# An antibody Fv against a mycobacterial DUF1876 protein

The binder covered a surface made mostly of β-strands on a DUF1876 domain-containing protein from Mycobacterium. Valines, glycines and a tryptophan lay among several acidic side chains, with loops along the borders.

Target sequence: MTTIPDNIAPVHAPPDAIEVHDWVPRGEGLAVRVFDGTVREAAGFTIQVGGVQHENGTCRRWVGIEAAGRTVGATMEPESIRQLSAALSAAADEIEARR

Starting heavy and light variable domains: VH: QVQLVESGGGVVQPGRSLRLSCAASGFISIFNNMHWVRQAPGKGLEWVAVIYLFYGLSYYADSVKGRFTISRDNSKNTLYLQMNSLRAEDTAVYYCAREGRTKTTRRLGLDIWGQGTMVTVSS VL: DIQMTQSPSTLSASVGDRVTITCRASQSVSSYLAWYQQKPGKAPKLLIYKASSLQSGVPLRFSGSGSGTEFTLTISSLQPDDFATYYCQQLYSGNTFGQGTKVEIK

Numbering runs sequentially along each chain, without an antibody numbering scheme. All structures and binding changes here were computed from modelled interfaces, and none was measured. Each mutant was compared with the parent sequence, meaning the best design up to that point.

## The heavy-chain loops

Judged against the parent sequence, the heavy I30→V mutant's predicted hold on the target was neither firmer nor looser. In CDR-H1, isoleucine had rested on target E66 and T71, with a backbone hydrogen bond to E66. The shorter valine kept that bond and the T71 contact. Packing on E66 and a few CDR-H2 contacts disappeared at no apparent cost, and the parent was retained.

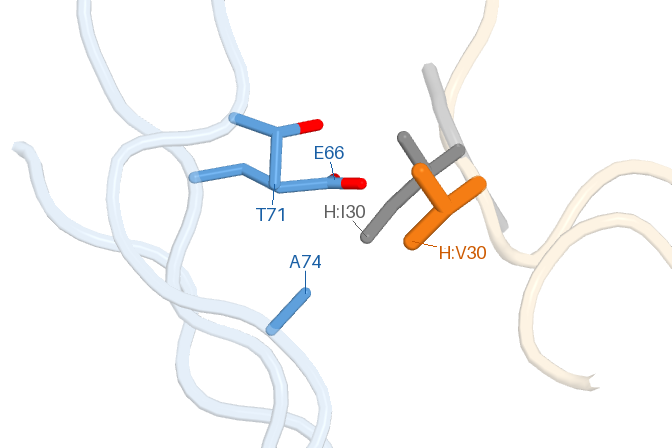
Heavy I30→V beside target E66, T71 and A74, with the old side chain gray, the new one orange and target residues blue. These views use one predicted model apiece and draw its polar contacts as dashes; the text follows the consensus of the predictions, so the two can differ.

With heavy K103→V, the binder likely ranked alongside the parent sequence. This CDR-H3 lysine had formed a salt bridge with target E41. Valine lay against target V39 and E41 instead, while heavy R106 lost its hydrogen bond to target Q48. The charge pair appeared dispensable, though lysine stayed.

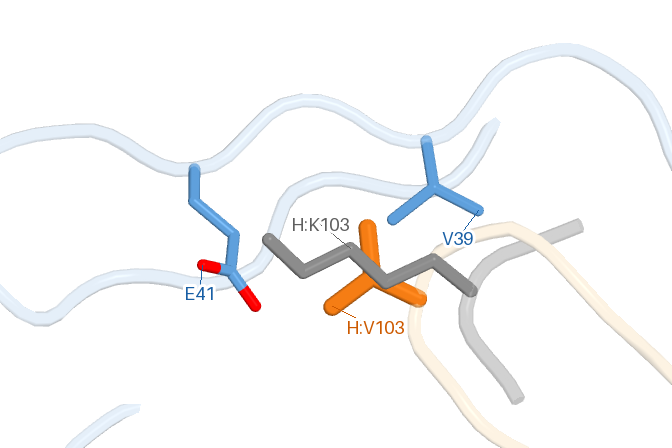
Heavy K103→V with target V39 and E41.

Introducing heavy Y52→T decreased the predicted affinity. The CDR-H2 tyrosine had lain against target H21 and V34, and a small threonine probably could not replace its broad ring. The mutant could not be placed reliably on the target, so that explanation rested on the old contacts alone. The swap was dropped.

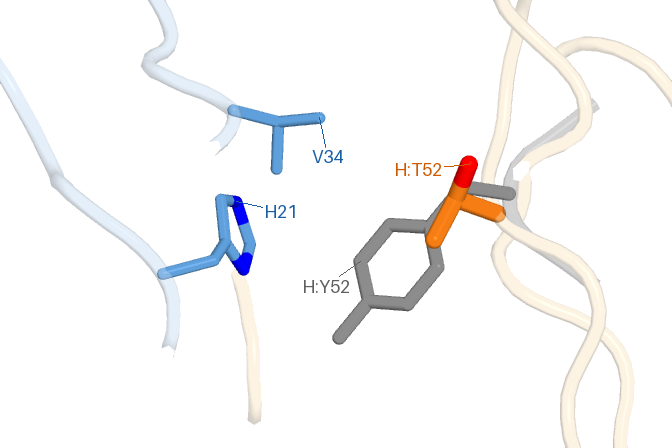
Heavy Y52→T laid onto the parent's pose, near target H21 and V34.

## CDR-L3 and CDR-H1

Light G94→R likely made the Fv a tighter binder than the parent sequence. The CDR-L3 glycine had made a backbone hydrogen bond to target D22, whereas arginine had no consistent partner, so the contacts did not explain the gain. This mutant became the parent.

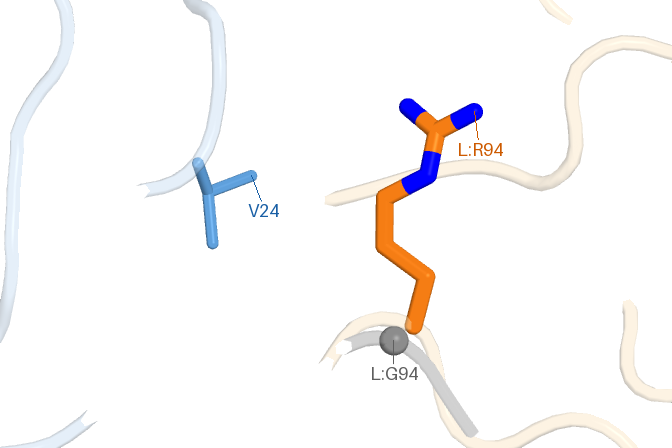
Light G94→R near target V24, with the earlier binder laid onto the new pose.

The heavy I30→L mutant's modelled grip matched the parent's. Leucine, an isomer of isoleucine, preserved the backbone bond to target E66 and the packing on target T71 and A74. Light S93 also gained a hydrogen bond to target D22, without evident benefit. Isoleucine remained.

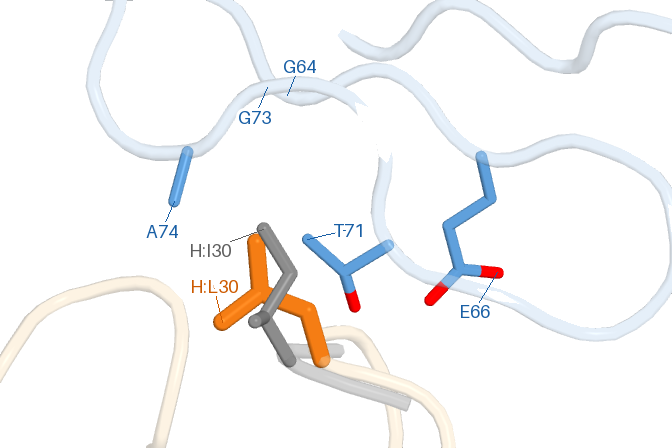
Heavy I30→L among target G64, E66, T71, G73 and A74.

With light R94→P, the binder was predicted to rank level with the parent sequence. Neither residue touched the target consistently, and heavy F27 and R106 lost packing on target E66 and D36, respectively. Since proline did as well as arginine, positive charge was an unlikely reason for the earlier gain. Replacing a flexible glycine may have steadied the loop. Arginine was kept.

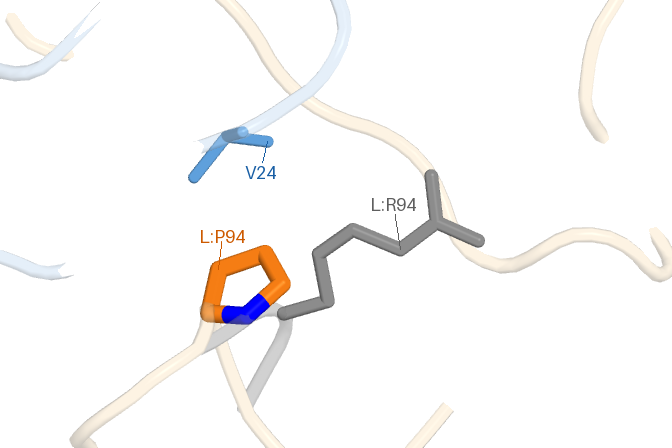
Light R94→P near target V24.

Introducing heavy F27→Y left the computed affinity unchanged. The CDR-H1 phenylalanine had covered target E66, G69 and R70. Tyrosine stayed against E66 and hydrogen-bonded to it, but left the other two. Gain and loss may have cancelled, and the parent stood.

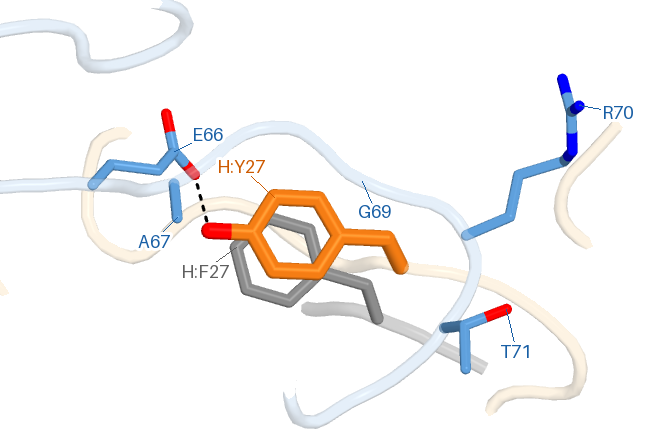
Heavy F27→Y with target E66, A67, G69, R70 and T71.

## Along the target's H21–R26 loop

Heavy Y59→A likely made the binder neither tighter nor looser. The CDR-H2 tyrosine had leaned on target V24, which alanine only grazed. The ring therefore seemed to contribute little overall, although the swap was not adopted.

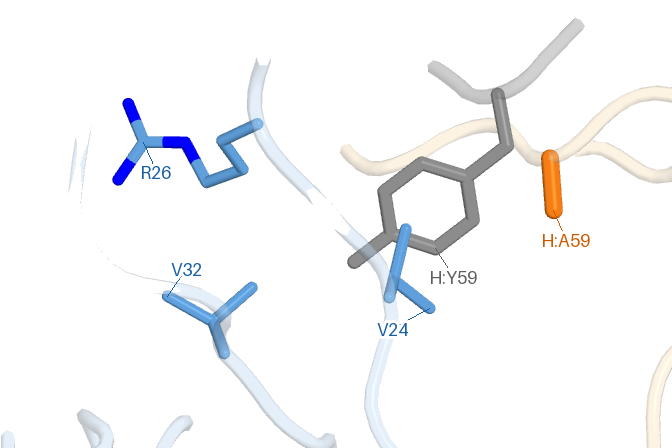
Heavy Y59→A near target V24, R26 and V32.

Against the parent sequence, the light Y92→S mutant's predicted hold was about the same. The CDR-L3 tyrosine had rested on target D22, and serine scarcely reached it. An aromatic ring against a charged loop residue was probably a weak contact to begin with. The parent was unchanged.

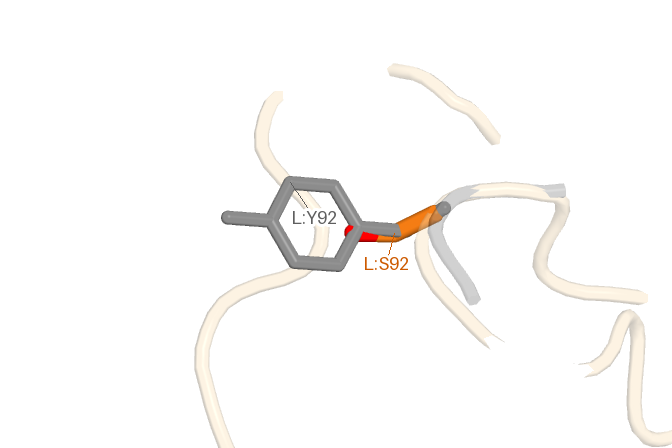
Light Y92→S, with the earlier binder laid onto the new pose and no target residue close enough to draw.

## Around the target's W62–E66 strand

With heavy F54→Y, the binder likely ranked beside the parent sequence. The CDR-H2 phenylalanine had packed on target G50, W62, V63 and G64, with a backbone hydrogen bond to W62. Tyrosine hydrogen-bonded to the backbone of V63 and G64 and lay against G64, A74 and T75. Elsewhere, contacts with target D22 appeared, while hydrogen bonds to target D36 and Q48 were lost. These changes seemed to balance, and phenylalanine stayed.

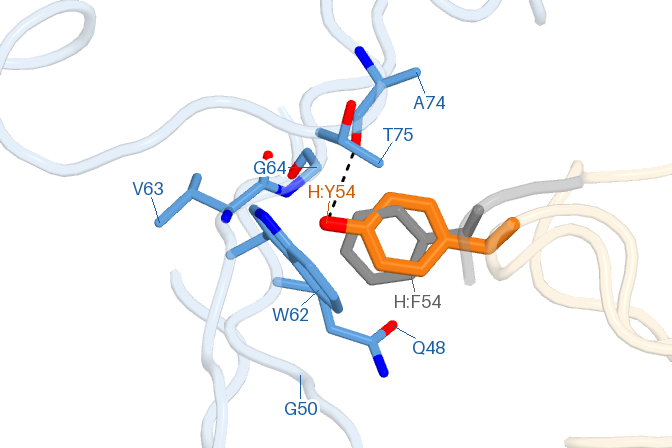
Heavy F54→Y among target Q48, G50, W62, V63, G64, A74 and T75.

Introducing heavy S29→D sharply decreased the predicted affinity. The CDR-H1 serine had hydrogen-bonded to target E66. No dependable pose emerged for the mutant, but aspartate would have put one negative charge beside another, probably replacing that bond with repulsion. The swap was discarded.

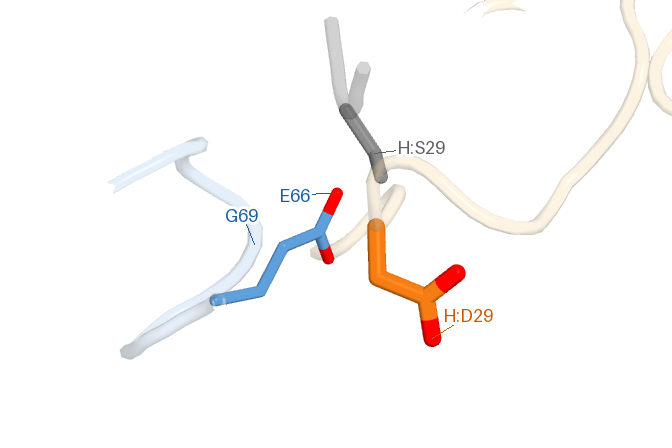
Heavy S29→D with target E66 and G69.

## CDR-H1 and CDR-H2 beside the target's loops

Heavy N33→Q likely made the Fv a tighter binder than the parent sequence. The CDR-H1 asparagine had no stable target contact, and glutamine, one carbon longer, just brushed target H21. Heavy F54 gained packing on target T75, and heavy Y59 on target D22. The benefit may thus have been indirect, through the seating of CDR-H2. The swap was carried forward.

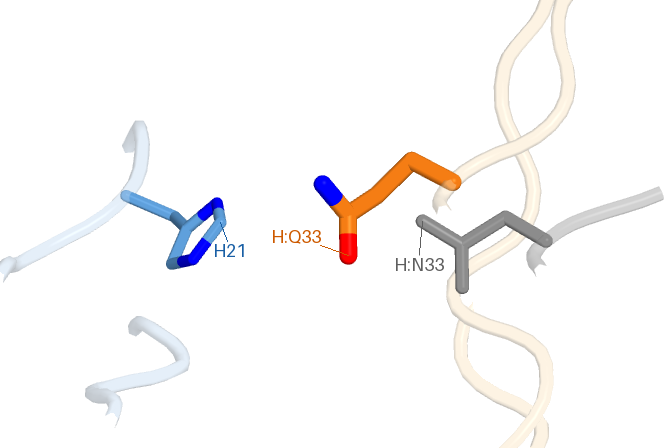
Heavy N33→Q next to target H21.

Judged against that parent, the heavy F54→Q mutant's predicted hold was far firmer. Phenylalanine had spread across target W62, V63, G64, A74 and T75. Glutamine touched only A74, packing against it and hydrogen-bonding to its backbone, while heavy Y55 traded contact with target G50 for T75. Tyrosine had also bonded to target backbone without a gain, so polarity alone seemed insufficient. A slim, flexible amide may have suited this loop better than either ring. This mutant became the parent.

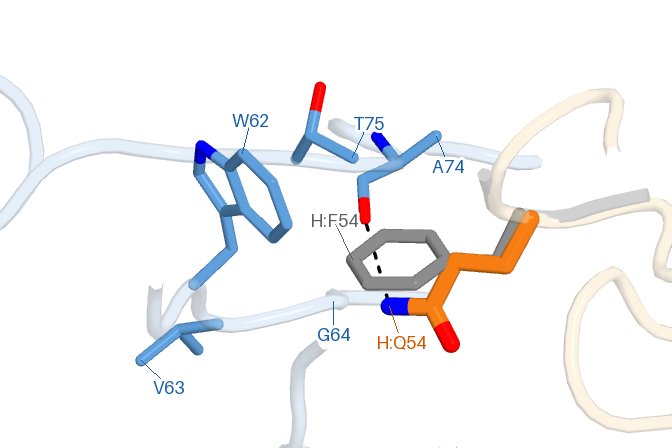
Heavy F54→Q with target W62, V63, G64, A74 and T75.

With heavy Y59→N, the binder likely ranked above the parent sequence. Tyrosine had hydrogen-bonded to target D22 and lain along D22, V24 and P25. Asparagine kept the P25 contact and bonded to the backbone of target W23, and heavy Y52 picked up V24. Because alanine had brought no gain in an earlier parent, the new backbone bond plausibly mattered more than removal of the ring. Asparagine was adopted.

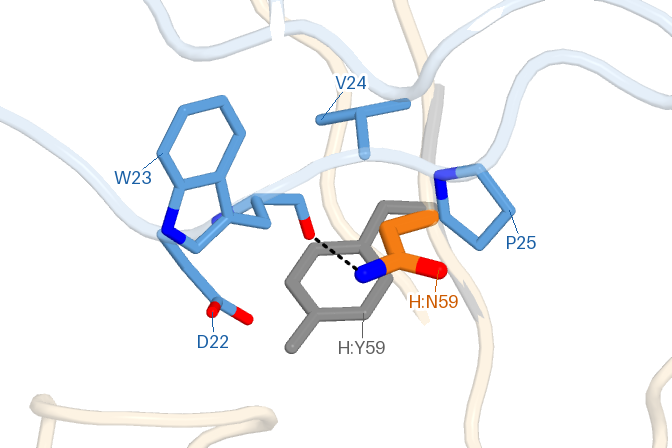
Heavy Y59→N against target D22, W23, V24 and P25.

## Contacts at target E66 and E41

Introducing heavy I30→M left the modelled affinity where it was. Methionine kept isoleucine's backbone bond to target E66 and its packing on E66, T71 and A74, and also reached target G64 and I65. All four hydrophobic residues at this position fared alike, suggesting that the shared backbone bond counted for more than side-chain shape. Isoleucine was retained.

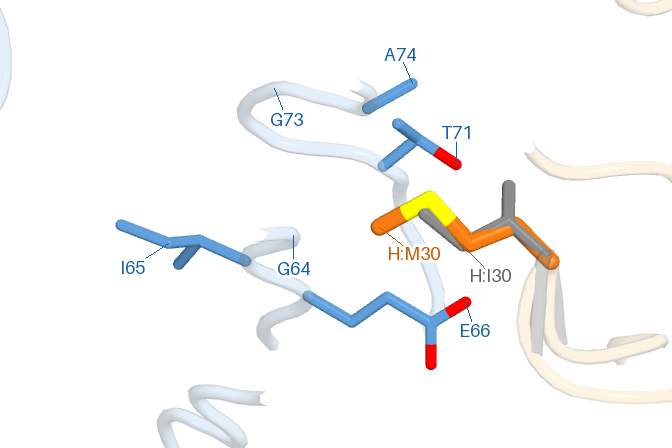
Heavy I30→M among target G64, I65, E66, T71, G73 and A74.

Heavy K103→S likely made the binder neither tighter nor looser than the parent sequence. The salt bridge to target E41 vanished, and serine found no lasting partner. Together with the valine result, this suggested that the bridge added little, as is common when water competes for both charges. Lysine remained.

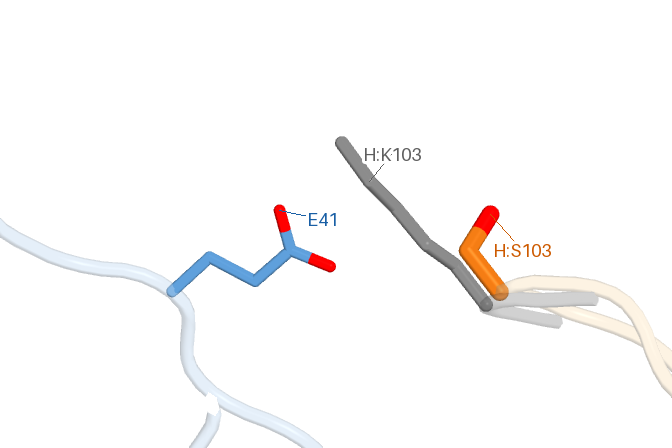
Heavy K103→S near target E41.

## What the predictions favored

The best design combined heavy N33→Q/F54→Q/Y59→N with light G94→R. It was predicted to bind far better than the starting Fv, and its interface was modelled with confidence.

Best design: VH: QVQLVESGGGVVQPGRSLRLSCAASGFISIFNQMHWVRQAPGKGLEWVAVIYLQYGLSNYADSVKGRFTISRDNSKNTLYLQMNSLRAEDTAVYYCAREGRTKTTRRLGLDIWGQGTMVTVSS VL: DIQMTQSPSTLSASVGDRVTITCRASQSVSSYLAWYQQKPGKAPKLLIYKASSLQSGVPLRFSGSGSGTEFTLTISSLQPDDFATYYCQQLYSRNTFGQGTKVEIK

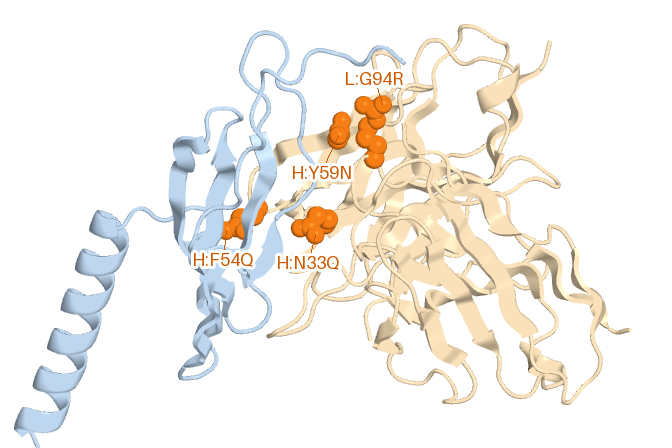
The whole final complex, with the target pale blue, the binder pale orange and side chains that differ from the start as orange spheres.

The predictions favored amides that reached the backbone of the target's loops: above all heavy Q54 at target A74, and also heavy N59 at target W23. They preferred glutamine at heavy 33 and arginine or proline over glycine at light 94, perhaps for indirect reasons.

Heavy Y52 supplied an apparently important ring over target H21, V24 and V34. At target E66, the models suited a small, neutral hydrogen-bond donor at heavy 29 and any of the tested hydrophobic residues at heavy 30. Heavy F31 and Y55 covered the strands, heavy R106 formed a salt bridge with target D36, and heavy R107, light Y32 and light K50 met target E19, though none of these was varied.

Heavy 27, heavy 103 and light 92 tolerated the swaps tried. The changes the predictions argued against were shrinking heavy Y52 to threonine and, most strongly, placing an acidic side chain at heavy 29 beside target E66.